Replacements in a nanobody modelled against a Clostridium DUF2922 domain-containing protein

Target sequence: MATTTTIVMSFKDPVEKTFKLSVRDVNPEINEDNINALMDNIVANNVIETEYGALASKEKAEVIVKEVTEVNLV

Starting nanobody sequence: QVQLVESGGGLVQAGDSLRVSCAGSGFPFIFFSVGWFRQAPGKEREFVASIDPNGTANYADSVRGRFTISRDNAESMMYLQMNSLKPEDTAVYYCAAKLGLTYLSGARVRNGYWGQGTQVTVSS

The site on the Clostridium DUF2922 domain-containing protein comprised a strand carrying Phe19 to Val23, a loop from Arg24 to Ile30, a helical face from Asn34 to Asn45, and a loop continuing to Glu51. The starting binder's first complementarity-determining region (CDR1) lay against the helix, CDR2 met target Asp25 and Asn27, and CDR3 ran along the strand and the second loop. Residues are numbered sequentially along each chain, without an antibody numbering scheme. All structures, and every gain, loss or tie described, were computed rather than measured.

Round 1. Binder glycine 26 was changed to serine and leucine 99 to alanine, at a large predicted loss. The Gly26 backbone had hydrogen-bonded to target Asn41, and Leu99 had rested against target Val23 and Leu38. The variant could not be placed reliably. Alanine offers less hydrophobic surface and serine less backbone freedom, so either could have been responsible.

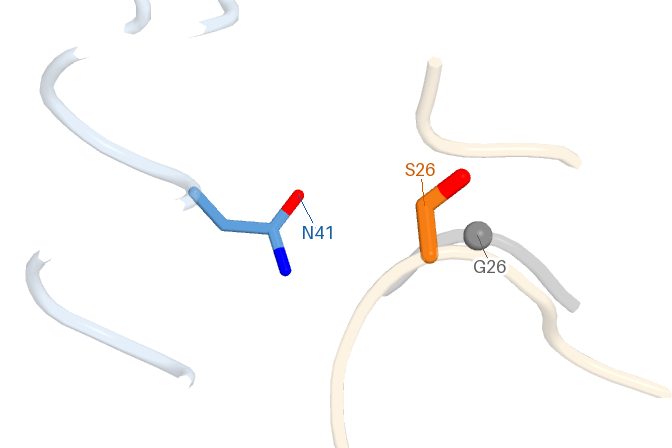
Glycine 26 to serine beside target Asn41, with the old side chain gray, the new one orange and target residues blue. Throughout, dashed lines are the polar contacts of just the one model drawn; the text counts only contacts that most of the models share.

Round 2. Changing threonine 102 to glutamate in CDR3 left predicted affinity about the same. Glu102 kept the backbone hydrogen bond to target Ser22 and added packing and a salt bridge with target Arg24. The cost of taking charged groups out of water may have offset the attraction. The starting design remained the running best.

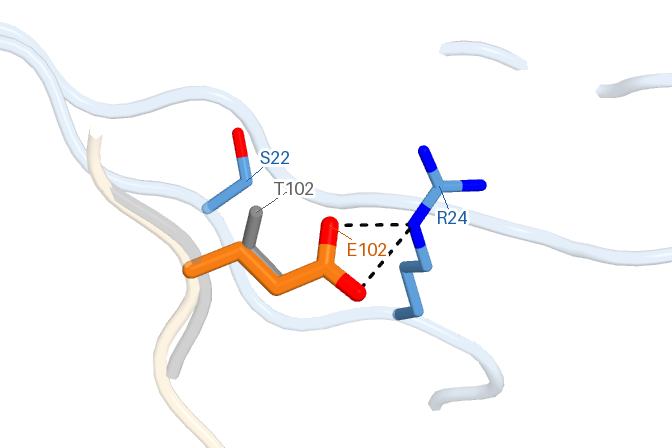
Threonine 102 to glutamate, with target Ser22 and Arg24.

Round 3. With phenylalanine 31 changed to leucine and tyrosine 113 to aspartate, the binder was far less likely to bind, by the model. Phe31 in CDR1 had nestled among target Val26, Ile30, Asn34, Ile35 and Leu38, while Tyr113 in CDR3 had only grazed target Asn41. No dependable complex emerged. Leucine might underfill that largely hydrophobic pocket, but its effect could not be separated from that of the aspartate.

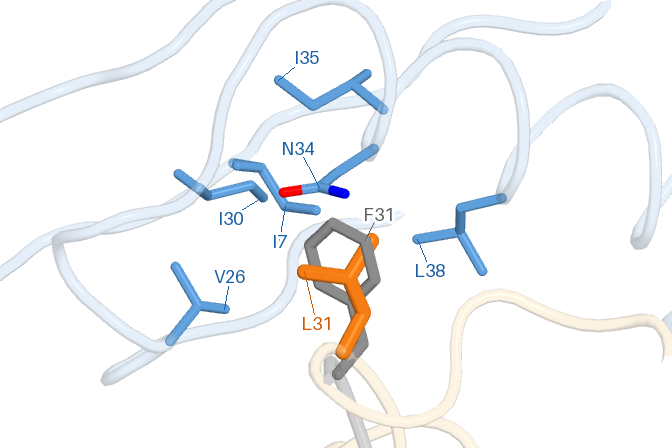
Phenylalanine 31 to leucine among target Ile7, Val26, Ile30, Asn34, Ile35 and Leu38.

Round 4. Threonine 102 to isoleucine, paired with tyrosine 113 to glutamine, underperformed badly in silico. The binding geometry became uncertain, leaving the fate of the backbone bond from binder position 102 to target Ser22 unknown. As in round 3, a replacement of Tyr113 accompanied the loss, although neither round isolated it.

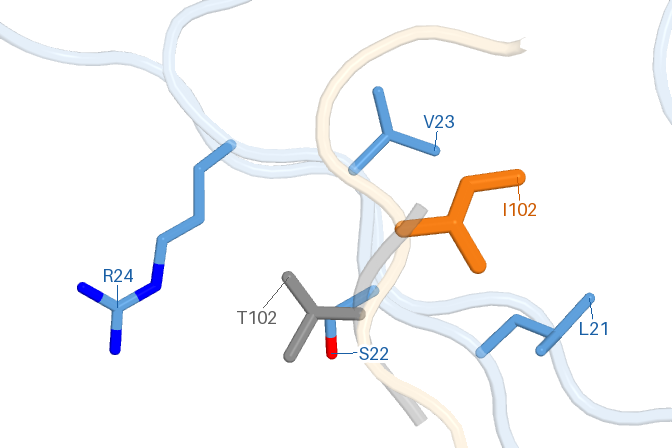
Threonine 102 to isoleucine beside target Leu21 to Arg24.

Round 5. Glycine 100 to proline, in CDR3, produced a large predicted gain and became the running best. Gly100 had only skimmed target Ser22, Val23 and Arg24, whereas Pro100 lay against Val23 and Arg24 and made a backbone hydrogen bond with the latter. Binder Leu99 now reached target Ile42, and binder Pro53 met target Asp25, although binder Asp52 also came close to that like charge. The proline ring probably supplied packing surface while holding the loop in a shape suited to the strand.

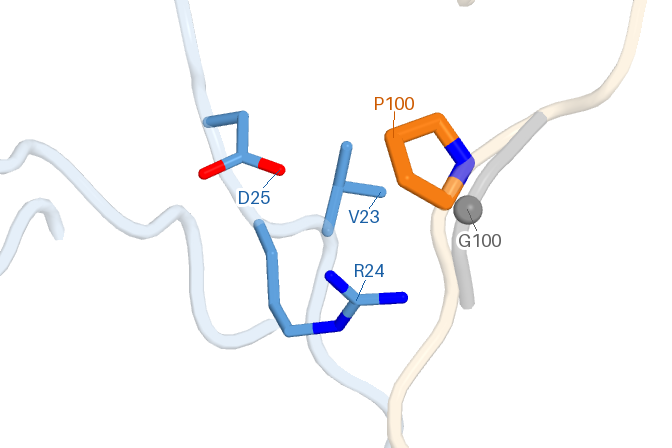
Glycine 100 to proline, with target Val23, Arg24 and Asp25.

Round 6. Predicted affinity decreased sharply when proline 53 was changed to histidine and leucine 101 to tryptophan. Pro53 in CDR2 had contacted target Asp25 and hydrogen-bonded through its backbone to Asn27, and Leu101 had leaned on target Leu21. The variant had no trustworthy placement. Crowding by the tryptophan or loosening of CDR2 could each account for this.

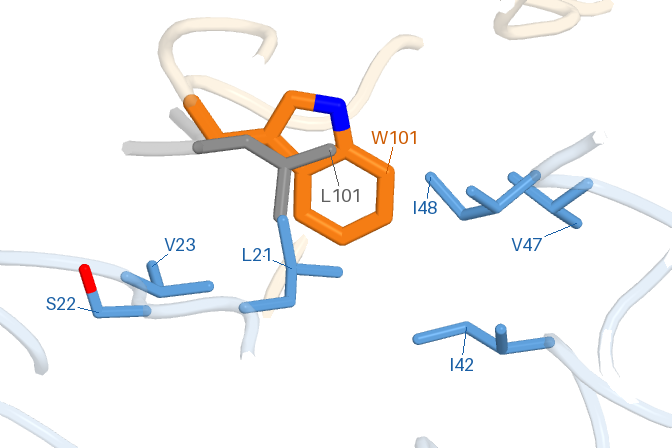
Leucine 101 to tryptophan, with target Leu21, Ser22, Val23, Ile42, Val47 and Ile48.

Round 7. Proline 28 to alanine, together with threonine 102 to glutamate, outperformed the running best in silico, and both were carried forward. Ala28 in CDR1 stayed against target Leu38 and exchanged packing on Asn41 for a backbone hydrogen bond, plausibly because alanine has the amide hydrogen that proline lacks. Glu102 kept the backbone bond to target Ser22 and lay along Ser22 and Arg24, replacing the threonine's hydrogen bond to Arg24. Binder Leu104 gained target Phe19 and Leu21, while Pro100 lost target Val23. Glutamate alone had been neutral in round 2, but that preceded Pro100, so neither replacement could be credited separately.

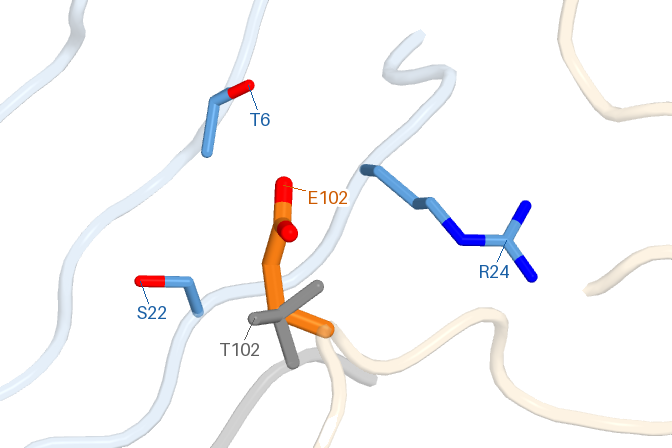
Threonine 102 to glutamate, with target Thr6, Ser22 and Arg24.

Round 8. On its own, tyrosine 113 to serine was expected to hurt substantially. Tyr113 had made only glancing contact with target Asn45 and Val47, and Ser113 made none that persisted. Further away, binder Leu104 left target Phe19 and Leu21, and Glu102 no longer lay against target Ser22. The loss of so light a contact hardly explained the result, suggesting that the ring supported the shape of CDR3.

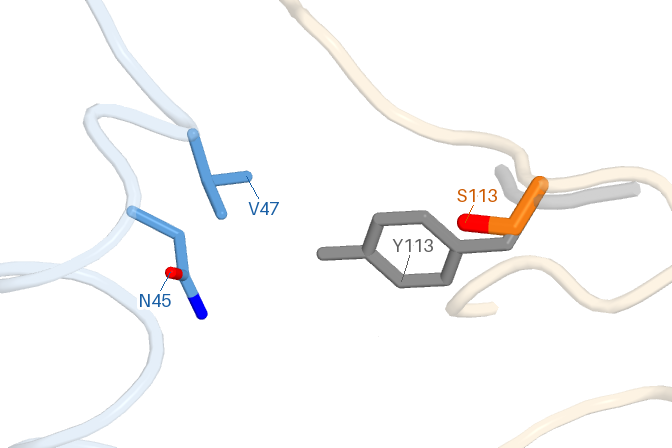
Tyrosine 113 to serine near target Asn45 and Val47.

Round 9. A large predicted loss followed the replacement of glycine 26 by threonine. Gly26 had brushed target Asn41 and Asn45, and Thr26 brushed Ala37 and Asn41. The hydrogen bonds from binder Ala28 to target Asn41 and from Pro100 to target Arg24 disappeared, despite a new salt bridge between Glu102 and Arg24. A side chain here may have shifted CDR1 along the helix, which would also fit round 1.

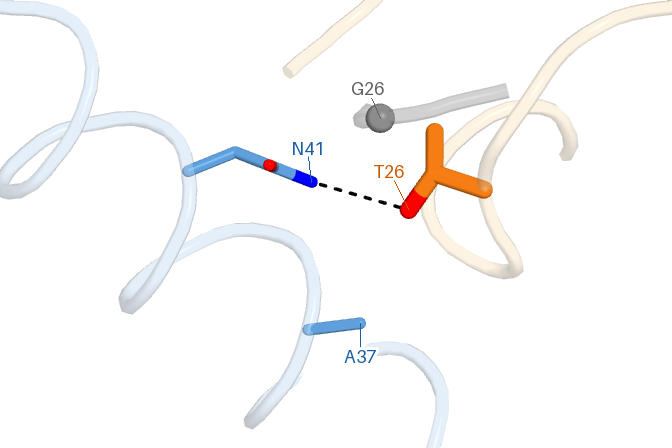
Glycine 26 to threonine near target Ala37 and Asn41, with the old binder laid onto the new pose.

Round 10. Glycine 26 to serine and phenylalanine 31 to tryptophan together made the binder much less likely to bind, by the model. Trp31 kept the phenylalanine's pocket contacts and extended to target Ile7 and Val23. Ser26 only grazed target Asn41, however, and binder Ala28 lost both its bond to Asn41 and its contact with target Leu38. The resemblance to round 9 pointed toward position 26, leaving the merit of tryptophan unresolved.

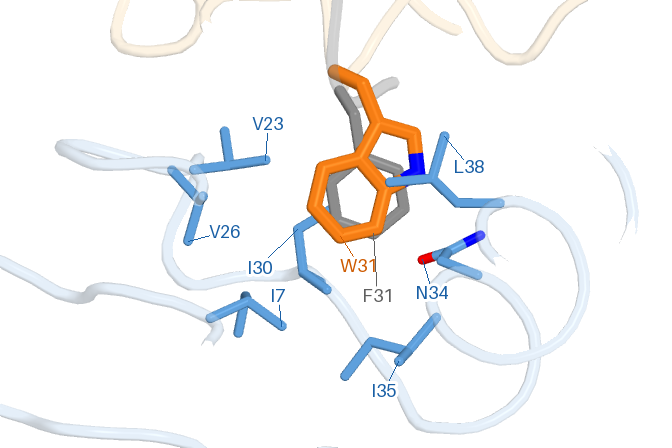
Phenylalanine 31 to tryptophan among target Ile7, Val23, Val26, Ile30, Asn34, Ile35 and Leu38.

Round 11. In CDR3, arginine 110 to asparagine with asparagine 111 to proline decreased predicted affinity steeply. Asn110 retained the backbone hydrogen bond to target Val47 and added packing there, while Pro111 gave up a faint contact with the same residue. These small differences did not explain the outcome. Loss of positive charge or strain from the proline were possible causes.

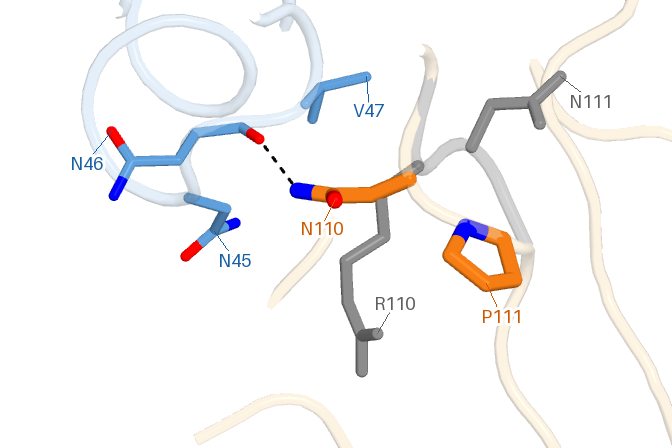
Arginine 110 to asparagine and asparagine 111 to proline, with target Asn45, Asn46 and Val47.

Round 12. Tyrosine 113 to arginine fell far below the running best in silico. Arg113 still skimmed target Asn45 but no longer Val47, and binder Glu102 and Leu104 lost the same strand contacts as in round 8. Since a long side chain served no better than a short one, the aromatic ring probably mattered more than size.

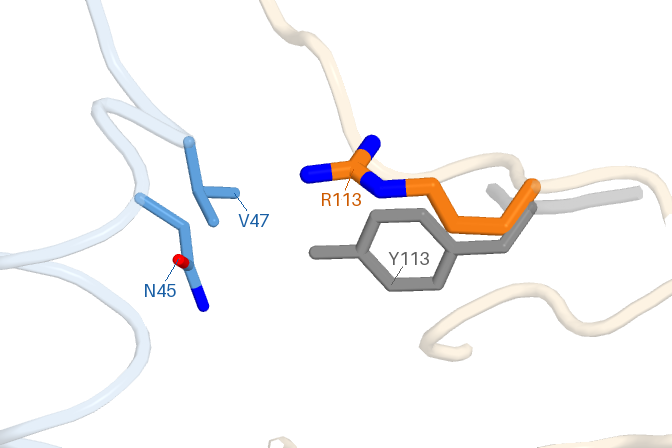
Tyrosine 113 to arginine near target Asn45 and Val47.

Round 13. The combination of glycine 106 to proline and arginine 110 to histidine was expected to hurt. The light contacts of binder position 106 moved from target Thr50 and Glu51 to Phe19 and Thr50, and His110 preserved the backbone bond to target Val47. Binder Pro100 regained target Val23 but lost its packing and hydrogen bond with Arg24. Either replacement might have altered how CDR3 sat.

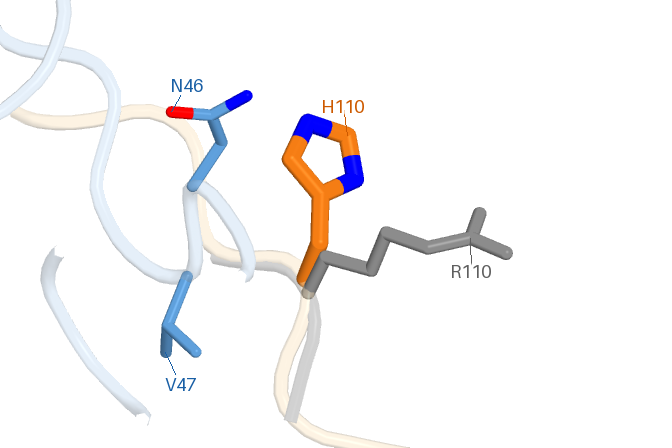
Arginine 110 to histidine, with target Asn46 and Val47.

Round 14. Arginine 110 to aspartate alone gave a large predicted loss. The backbone bond to target Val47 again survived, but binder Pro100 parted from target Arg24 and Pro53 from target Asp25. Because the target is acidic overall and carries Glu49 and Glu51 in this loop, a positive charge may have been useful here. That would fit the asparagine and histidine variants, although no salt bridge from Arg110 was seen.

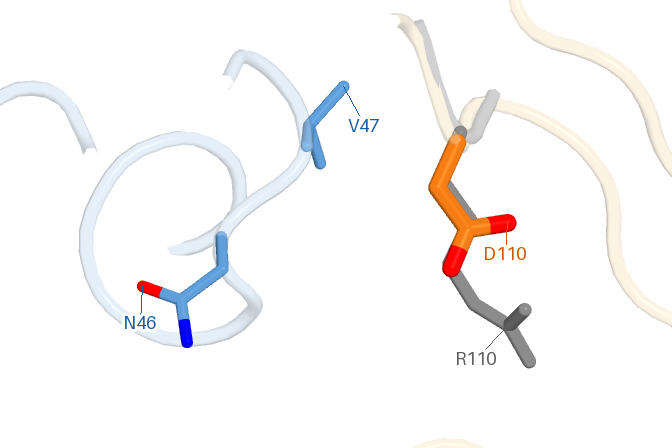
Arginine 110 to aspartate, with target Asn46 and Val47.

Round 15. The binder underperformed in silico with phenylalanine 27 changed to glutamine and proline 53 to lysine. Phe27 in CDR1 had just reached target Asn41, whereas Gln27 met Asp33 and bonded through its backbone to Asn34. Lys53 spread over target Val23, Asp25 and Val26 and hydrogen-bonded to the Arg24 backbone, without the former bond to Asn27. Binder Ala28 and Pro100 lost their bonds to target Asn41 and Arg24, so the new contacts apparently came at the expense of the established fit.

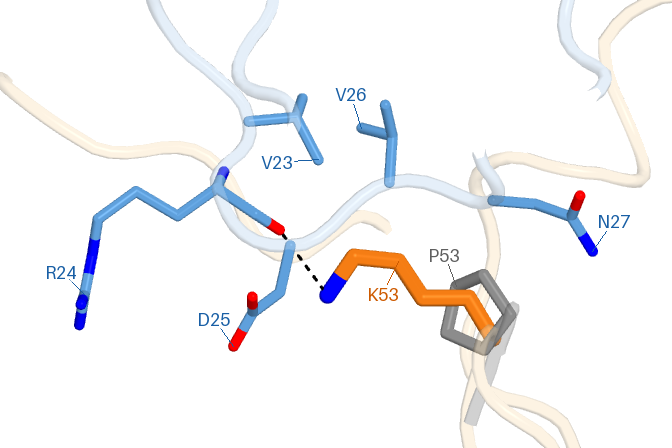
Proline 53 to lysine beside target Val23 to Asn27.

Round 16. Predicted affinity increased with leucine 104 changed to valine and glycine 112 to alanine, and this variant became the running best. Val104 kept contact with target Phe19 but gave up Leu21, and neither residue at binder position 112 engaged the target consistently. The contacts did not account for the gain. Both replacements could have stiffened CDR3, but neither was tested alone.

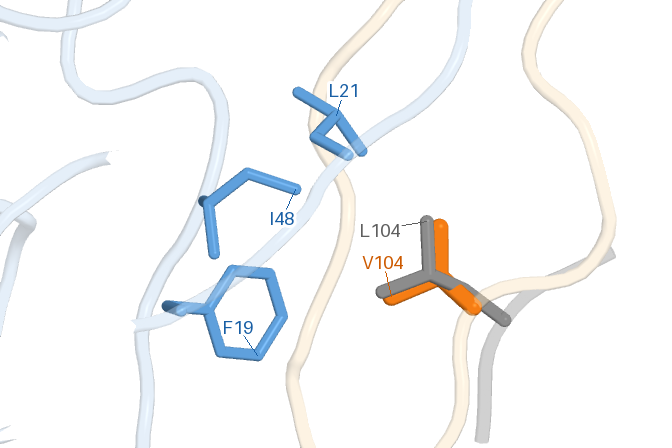
Leucine 104 to valine, with target Phe19, Leu21 and Ile48.

Round 17. Changing both alanine 107 and arginine 108 to tyrosine led to a predicted loss. Tyr107 kept target Phe19 and added Thr50, while Tyr108 kept the backbone bond to target Glu49 and also lay against it. However, binder Val104 lost target Phe19, and Gly26 lost a backbone bond to target Asn45. The rings may have crowded the loop, or removing a positive charge beside Glu49 may have been costly.

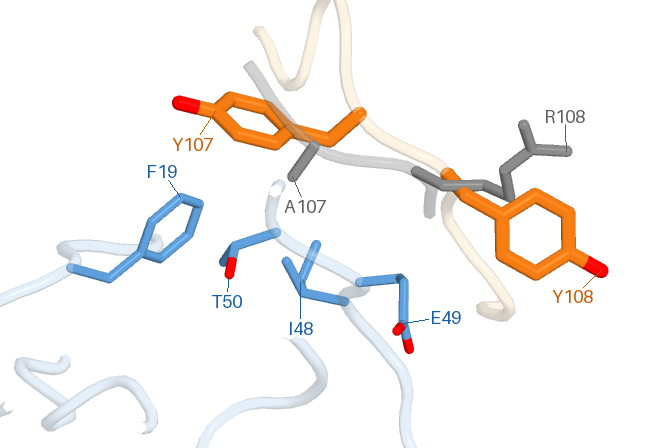
Alanine 107 and arginine 108 to tyrosine, with target Phe19, Ile48, Glu49 and Thr50.

The best design overall came from round 16 and carried Ala28, Pro100, Glu102, Val104 and Ala112. Its interface was modelled with confidence, and it was far more likely to bind than the starting design, by the model.

Final nanobody sequence: QVQLVESGGGLVQAGDSLRVSCAGSGFAFIFFSVGWFRQAPGKEREFVASIDPNGTANYADSVRGRFTISRDNAESMMYLQMNSLKPEDTAVYYCAAKLPLEYVSGARVRNAYWGQGTQVTVSS

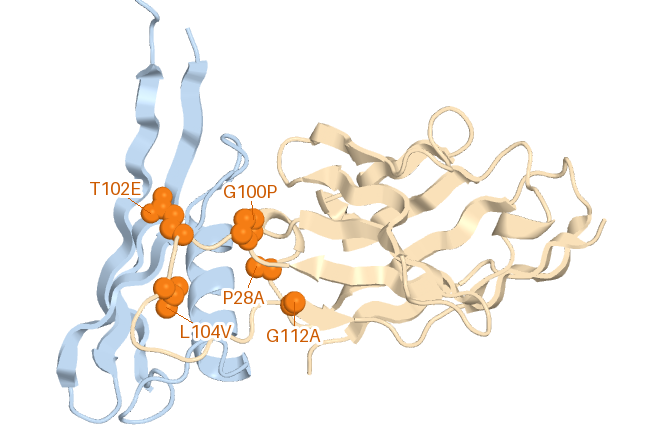
The final complex, with the target pale blue, the binder pale orange and side chains that differ from the start as orange spheres.

For this target, the predictions favored a CDR3 that paired its backbone with both the strand and the second loop: binder Pro100 with target Arg24, Glu102 with Ser22, Arg108 with Glu49, and Arg110 with Val47. Proline at 100 was the clearest single gain. Aliphatic side chains covered the hydrophobic surface, with binder Leu99 on target Val23, Leu38 and Ile42, Leu101 on Leu21 and Val23, Val104 and Ala107 on Phe19, and Val109 on Ile48. In CDR1, the favored arrangement placed Phe31 in the pocket around target Val26, Ile35 and Leu38, with the small Gly26 and Ala28 bonding through their backbones to target Asn45 and Asn41. Pro53 and Asn54 in CDR2 held target Asn27 and Asp25.

The predictions argued against a side chain at binder position 26, an acidic or neutral residue in place of Arg110, and removal of the Tyr113 ring, however slight its contact. Bulkier residues at 31, 53, 101, 107 and 108 appeared only in paired replacements that lost ground. Added contacts were a poor guide to predicted affinity when they displaced the backbone hydrogen bonds already in place.